# Mutations in a helical minibinder against a TadE-like protein

The target is a TadE-like domain-containing protein from Polymorphobacter multimanifer, and the binder is an 89-residue minibinder.

Target sequence: MMLFLTGTIQYGFMMFTYNSMLTAARAGARFAALGGANNAAVTTMVQGLLPGWVAPGDIEVTSSVVNGNQVRVNVTIPASASTVLRFGPMPETLRADVVMLQES

Starting binder sequence: FIKEVLEDMKDHLKRHLSLFKAFVGGDSEEAEEAEELIEEIEEVEEEVEEGEDEEELIKKLMKLMAKQAKLNDKMMDAIDDKLEAAHHQ

The binding site on the target is largely a helical face. L5, I9, F13 and F16 form a nonpolar stretch, followed by the more polar N19, S20 and T23 and then by the positively charged R26 and R30. Beside it lie G48 and L49 at the end of another helix, and the loop L50 to W53.

The starting binder meets this surface with two helices. On helix 1, V5, D8, M9, H12, R15, H16 and L19 face F13, F16 and the 48–53 segment. On helix 3, I58, M62, M65, Q68 and A69 run along the target from I9 to N19, while M76, D77, D80 and L83 lie around R26 and R30.

Structures and binding effects alike come from computation, not from experiment, so whether any of these designs binds in reality is unknown. Each variant is compared with the template, the best design so far, and its mutations are kept only if it is predicted to improve on that template.

## A69N

With A69N, the predicted affinity of the binder for the target stays about where it was. Position 69, on helix 3, lies against the target's N19. Asparagine keeps that contact and reaches F16 as well, which the binder's M9 now also touches. The larger side chain is polar, and F16 offers it only a nonpolar surface, which may be why the extra contact brings no predicted gain. The template keeps A69.

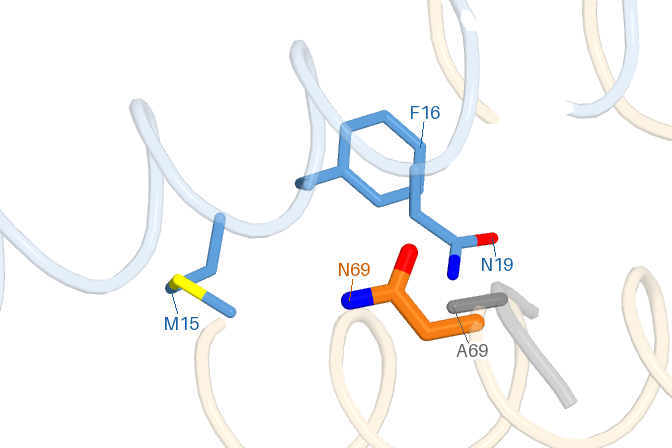
Close-up of A69N with the target's M15, F16 and N19; the old side chain is gray, the new one orange and the target's residues blue. Dashes in these pictures mark polar contacts in a single prediction; the description keeps to bonds found in a majority of the models.

## F1G, M62L, N72H and D77N

Given F1G, M62L, N72H and D77N, the variant is expected to surpass the template in binding the target. The contacts do not explain why. G1 loses the packing of F1 against the target's F13 and V84, and the binder's H12 loses its hydrogen bond to S20. L62 still covers I9, and H72, like N72, only skims N19 and T23. At position 77 a salt bridge with R26 becomes a hydrogen bond to the same residue. All four mutations enter the template together, and their separate shares are unknown.

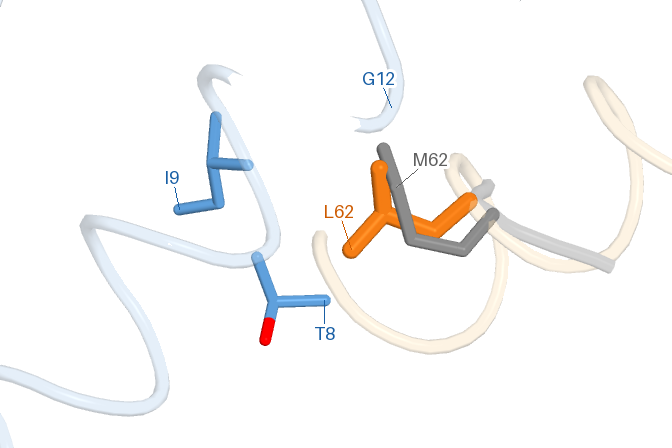
Close-up of M62L with the target's T8, I9 and G12.

## R15K, H16N, L61I and A69N

Where R15K, H16N, L61I and A69N are made, this binder's affinity is predicted to slip. On helix 1, the side chains of R15 and H16 hydrogen-bond to the target's backbone at G48, L49 and L50; K15 and N16 keep only light contact there. On helix 3, I61 loses F13, and the unchanged L62 loses I9. N69 again reaches F16, and H12 regains its bond to S20. The lost hydrogen bonds probably contribute to the decline, but the variant does not separate the four mutations. None is kept.

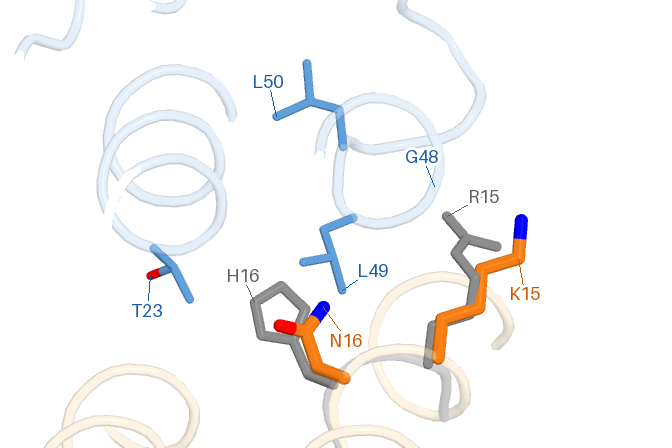
Close-up of R15K and H16N with the target's T23, G48, L49 and L50.

## M76F

Benchmarked against the template, the M76F variant is predicted to rank lower for binding. M76 lies on helix 3 against the target's T23, R26 and A27, and its backbone hydrogen-bonds to R26. Phenylalanine touches the same three residues, but the backbone bond is gone, while the binder's H16 gains T23. A plausible reason is that a rigid aromatic ring fits this spot less well than methionine's flexible chain. M76 stays.

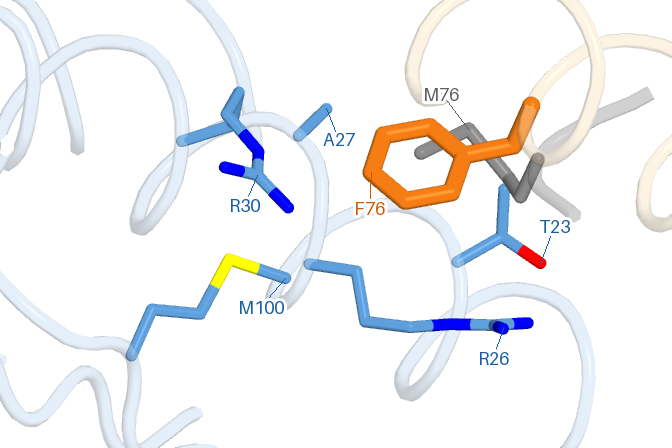
Close-up of M76F with the target's T23, R26, A27, R30 and M100.

## H12L

With H12L, the predicted affinity of the binder for the target rises. Position 12, on helix 1, faces F16, L49, L50 and P51. Leucine touches all four, as histidine did, but gives up the side chain's hydrogen bond to the backbone of L49. M9 also gains contact with F16. Since these neighbors are nonpolar, a nonpolar side chain probably suits them better than a polar one, even at the cost of a hydrogen bond. L12 joins the template.

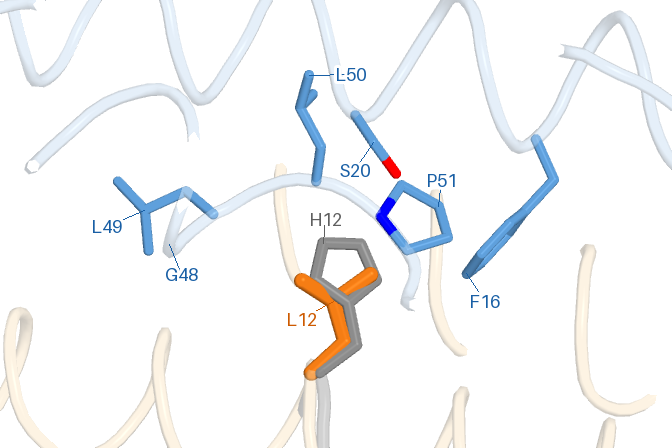
Close-up of H12L with the target's F16, S20, G48, L49, L50 and P51.

## L12M, L19R, E55R and M65A

Given L12M, L19R, E55R and M65A, the variant is expected to fall far short of the template in binding the target. In the template, L12 covers F16 and the 49–51 segment, L19 lies lightly against A27, M45 and L49, E55 meets L5, and M65 fills the space between F13, F16 and W53. The model does not place the variant reliably, so its new contacts cannot be read. Trimming M65 to alanine removes nonpolar bulk and L19R brings charge to a mostly nonpolar patch; either could contribute. The template is unchanged.

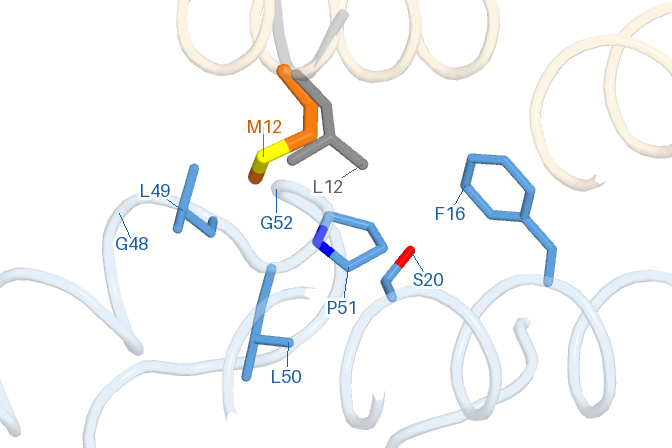
Close-up of L12M, laid onto the earlier design's pose, with the target's F16, S20, G48, L49, L50, P51 and G52.

## H16W, M65V, M76Q and N77M

Where H16W, M65V, M76Q and N77M are made, this binder's affinity is predicted to drop steeply. H16 sits against L49, M65 against F13, F16 and W53, and M76 against T23, R26 and A27, while N77 hydrogen-bonds to R26. No dependable arrangement is predicted for the variant, so the fate of these contacts is unknown. One likely factor is N77M, since methionine's side chain cannot replace that hydrogen bond. All four positions revert.

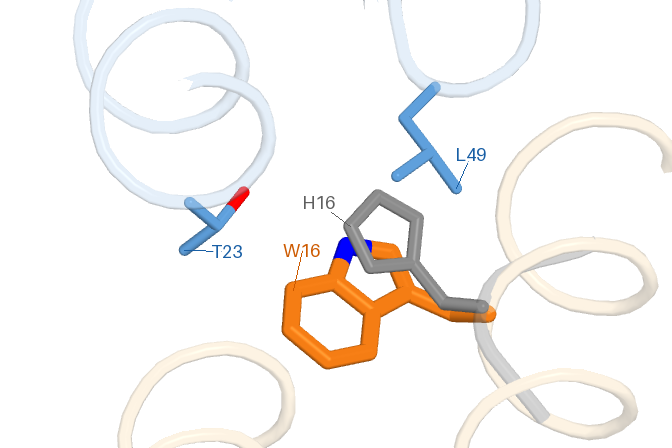
Close-up of H16W, laid onto the earlier design's pose, with the target's T23 and L49.

## H16P and L83F

Benchmarked against the template, the H16P and L83F variant is predicted to rank far lower for binding. On helix 1, P16 loses the contact that H16 makes with L49. Near the end of helix 3, F83 keeps R30 and adds L34, yet the backbone hydrogen bond from M76 to R26 disappears. Proline tends to disturb a helix when placed within it, which may outweigh the contact gained at position 83. Neither mutation is kept.

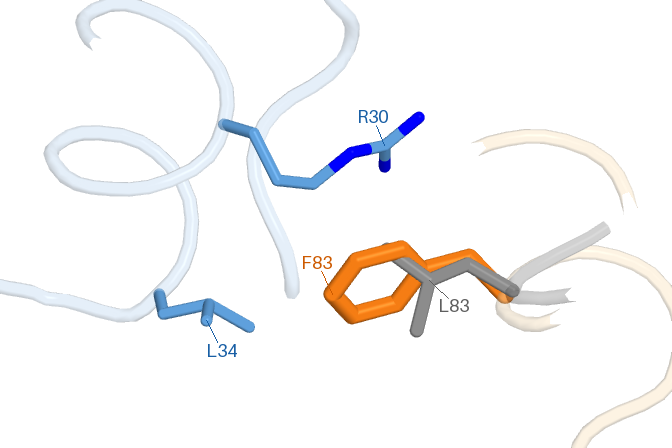
Close-up of L83F with the target's R30 and L34.

## D8I, L62K, H72S and D80G

With D8I, L62K, H72S and D80G, the predicted affinity of the binder for the target falls sharply. D8 rests on the loop residues G52 and W53, L62 on I9, and H72 lightly on F16, N19, S20 and T23; D80 forms salt bridges with R26 and R30. The variant's pose is too uncertain to show what replaces them. Glycine has no charge to offer the two arginines, a probable part of the loss. The template stands.

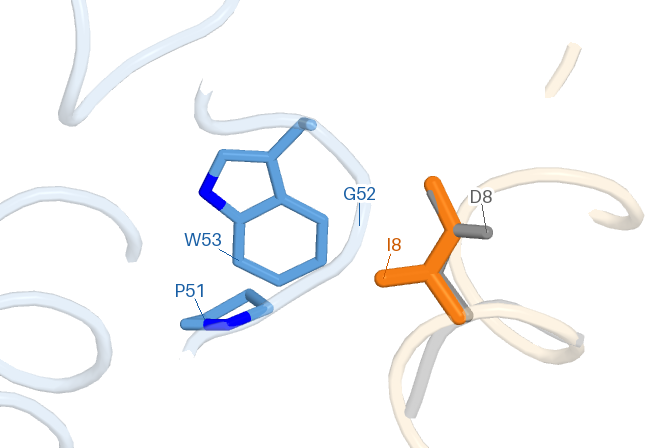
Close-up of D8I, laid onto the earlier design's pose, with the target's P51, G52 and W53.

## D8L, Q68W, H72Q and L83Q

Given D8L, Q68W, H72Q and L83Q, the variant is expected to fall far short of the template in binding the target. L8 keeps W53 but leaves G52, W68 still covers F16, Q72 settles on T23, and Q83 adds a hydrogen bond to R30. Elsewhere, V5 and M65 both part from W53, and R15 loses its bond to the backbone of G48. H16 gains T23, and L19 gains L49. The thinner nonpolar cover over W53 is a possible cause, though no single mutation can be blamed. None is carried forward.

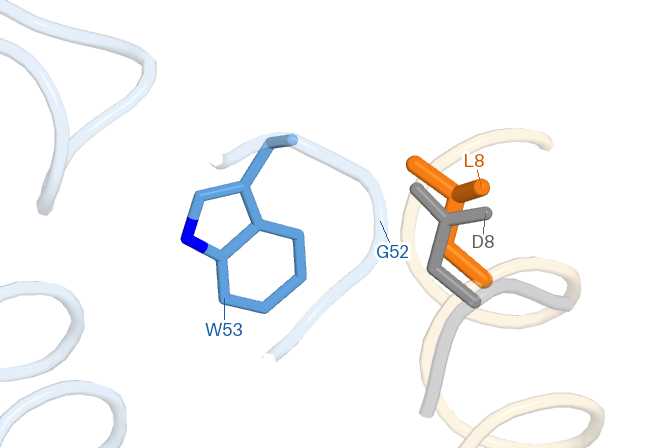
Close-up of D8L with the target's G52 and W53.

## L61V

Where L61V is made, this binder's affinity is predicted to be roughly preserved. L61, on helix 3, only grazes F13, and the shorter valine no longer reaches it steadily. So slight a contact probably leaves little to lose. The template keeps L61.

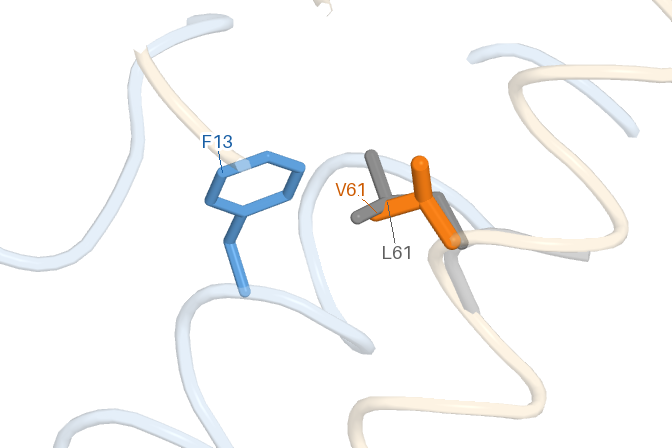
Close-up of L61V with the target's F13.

## L62S, M65V, M76Y and L83I

Benchmarked against the template, the L62S, M65V, M76Y and L83I variant is predicted to rank far lower for binding. All four positions lie on helix 3: L62 covers I9, M65 meets F13, F16 and W53, M76 spans T23, R26 and A27, and L83 rests on R30. The predicted pose is unreliable, so the new contacts remain unknown. Serine is small and polar where I9 calls for nonpolar cover, which may be part of the problem. The template is retained.

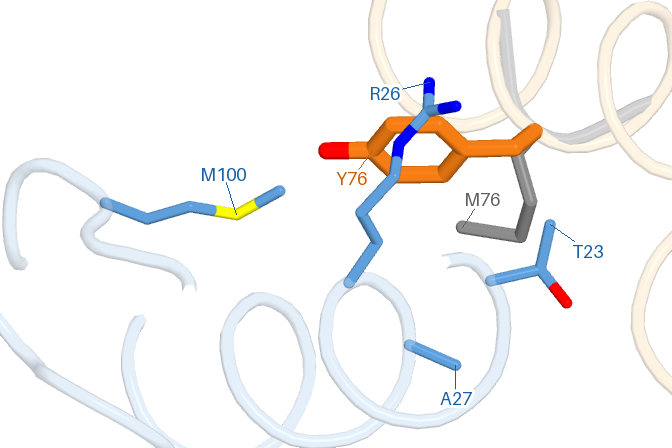
Close-up of M76Y, laid onto the earlier design's pose, with the target's T23, R26, A27 and M100.

## L12Q and L62H

With L12Q and L62H, the predicted affinity of the binder for the target falls sharply. Q12 still touches F16, L50 and P51, and its side chain hydrogen-bonds to S20 and to the backbone of L49. H62 shifts from I9 to T8. A69 also loses N19, and M76 loses its backbone bond to R26. Both mutations put polar groups on nonpolar surface, and the new hydrogen bonds do not appear to compensate. L12 and L62 stay.

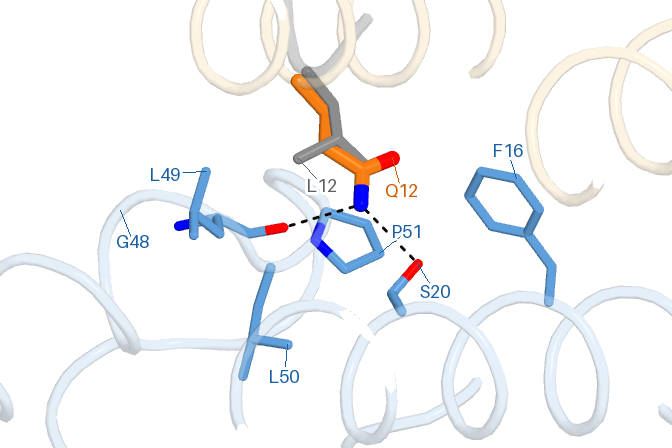
Close-up of L12Q with the target's F16, S20, G48, L49, L50 and P51.

## R15L and M76E

Given R15L and M76E, the variant is expected to roughly equal the template in binding the target. L15 gives up the side chain's hydrogen bond to the backbone of G48 and packs against G48 and L49 instead. E76 keeps T23 and R26 but leaves A27; it loses the backbone bond to R26 and forms salt bridges with R26 and R30. H16 gains T23, and F23 and I79 both gain R30. The new pairing of opposite charges may offset what is lost. Neither mutation is adopted.

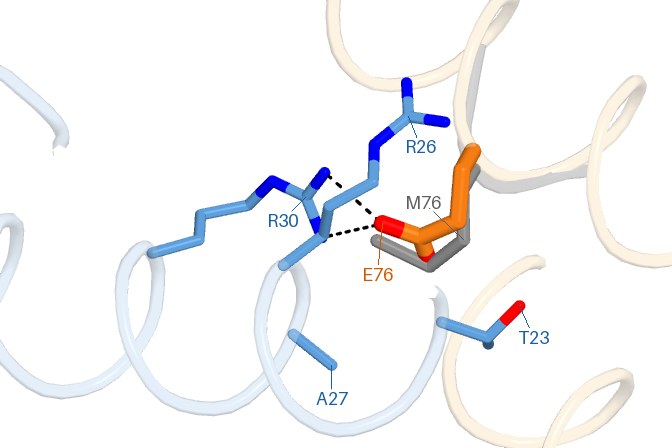
Close-up of M76E with the target's T23, R26, A27 and R30.

## D8P, M9R, L12K and L61I

Where D8P, M9R, L12K and L61I are made, this binder's affinity is predicted to plunge. In the template, D8 meets G52 and W53, M9 meets F16 and W53, L12 covers F16 and residues 49 to 51, and L61 grazes F13. The variant has no trustworthy predicted pose. Arginine and lysine would bring two positive charges to a largely nonpolar area, a likely handicap. All four mutations are dropped.

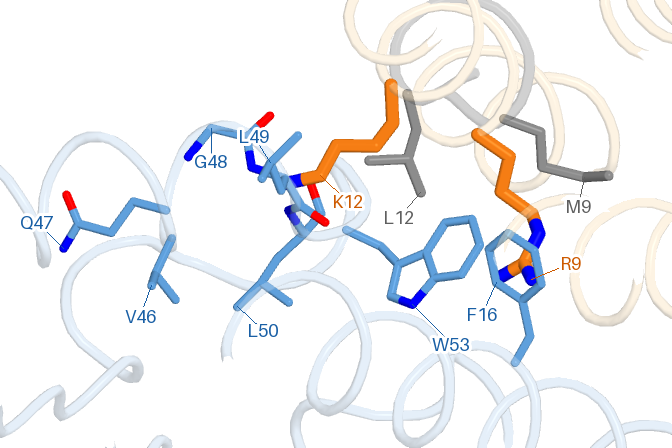
Close-up of L12K and M9R, laid onto the earlier design's pose, with the target's F16, V46, Q47, G48, L49, L50 and W53.

## F23Y and L83V

Benchmarked against the template, the F23Y and L83V variant is predicted to rank higher for binding. F23, at the end of helix 1, lies against L34; Y23 keeps that contact and adds R30. On helix 3, V83 still rests on R30 despite being smaller than leucine. The added contact at R30 may help, but the two mutations are not tested apart. Both enter the template.

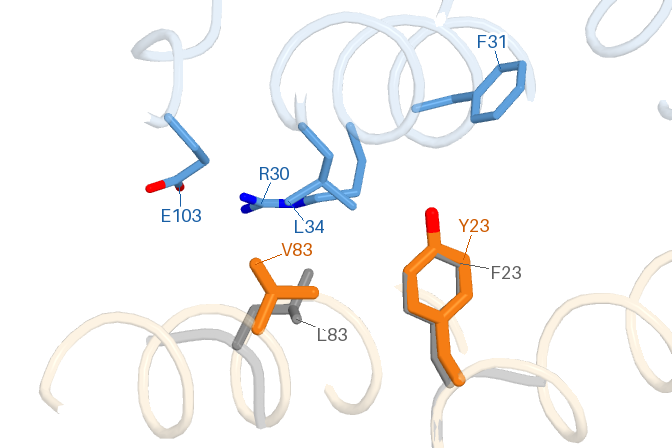
Close-up of L83V and F23Y with the target's R30, F31, L34 and E103.

## E55L and K82Y

With E55L and K82Y, the predicted affinity of the binder for the target stays about where it was. Position 55, at the start of helix 3, touches L5 with either side chain. Position 82 has no steady contact with the target before or after. The unchanged contacts fit the unchanged prediction, and the template keeps E55 and K82.

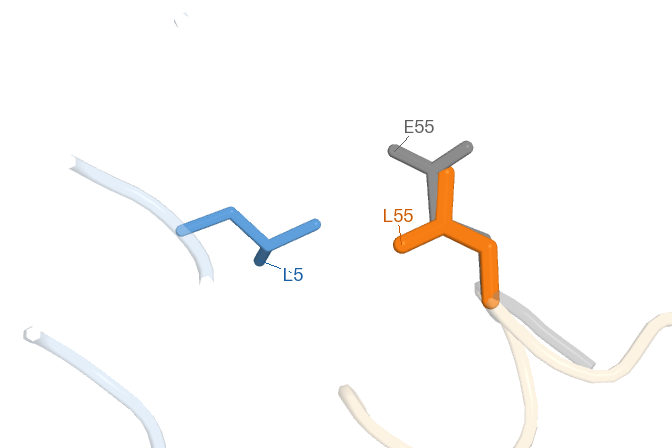
Close-up of E55L with the target's L5.

## I79A

Given I79A, the variant is expected to fall short of the template in binding the target. I79, on helix 3, brushes R30, and alanine is too short to maintain even that. The loss of nonpolar bulk may matter, but so faint a contact explains the decline only in part. I79 stays.

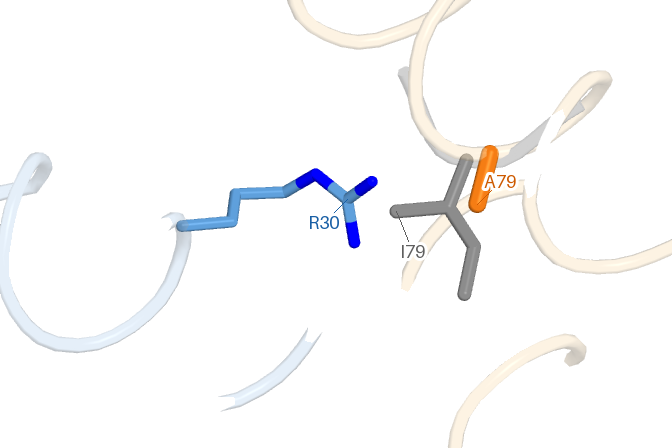
Close-up of I79A with the target's R30.

## D73P and N77D

Where D73P and N77D are made, this binder's affinity is predicted to be roughly preserved. D73 forms a salt bridge with R26, which P73 cannot; D77 forms one instead, replacing the hydrogen bond from N77. D8 gains a side-chain hydrogen bond to the backbone of W53, and H72 gains T23, while Y23 loses R30 and M76 loses T23. Moving the negative charge from 73 to 77 probably keeps R26 satisfied. The template keeps D73 and N77.

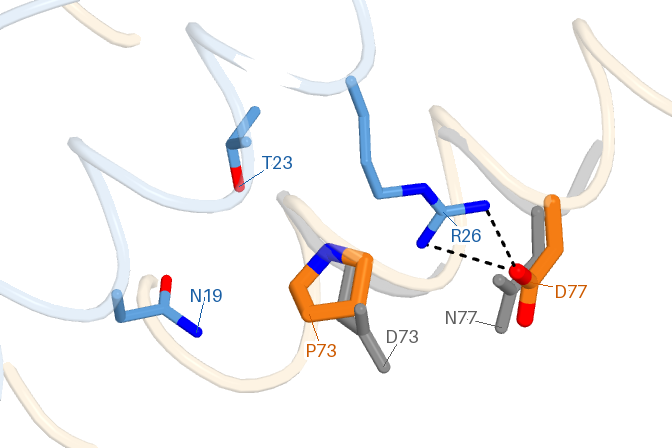
Close-up of D73P and N77D with the target's N19, T23 and R26.

## The final design

The best design carries F1G, H12L, F23Y, M62L, N72H, D77N and L83V, and is predicted to bind far better than the starting design.

Final binder sequence: GIKEVLEDMKDLLKRHLSLFKAYVGGDSEEAEEAEELIEEIEEVEEEVEEGEDEEELIKKLLKLMAKQAKLHDKMMNAIDDKVEAAHHQ

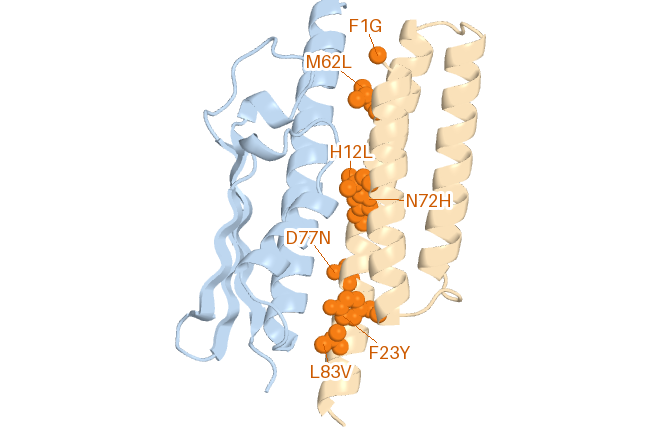
The whole final complex, with the target pale blue, the binder pale orange and the side chains that differ from the start shown as orange spheres.

## What this target wants from a binder

The predictions favor a nonpolar center. Leucine at position 12, facing F16 and the 49–51 segment, has the clearest support, because H12L was tested alone; methionine, glutamine and lysine there appear only in combinations that fare far worse. M65, between F13, F16 and W53, and L62, over I9, also look worth keeping. Their replacements by smaller or polar side chains all occur in losing combinations, so the evidence is shared.

Around R26 and R30, the predictions favor negative charge and hydrogen-bonding groups. An acid at 73 or 77 appears sufficient for R26, and D80 pairs with both arginines. Flexible M76 is preferred to phenylalanine, while glutamate is tolerated alongside R15L. I79 is better kept than cut to alanine. Y23 and V83 are favored as a pair.

On helix 1, D8 and H16 are best left alone, since every variant that changes them is predicted to do worse, though always with other mutations present. Positions 55, 61 and 69 are more forgiving: E55L alongside K82Y, and L61V and A69N each alone, change little.

What to avoid is charged or polar side chains against the nonpolar center, and proline within helix 1. More broadly, added contacts or hydrogen bonds do not guarantee a better prediction: what matters more is whether the side chain's character matches the surface it meets.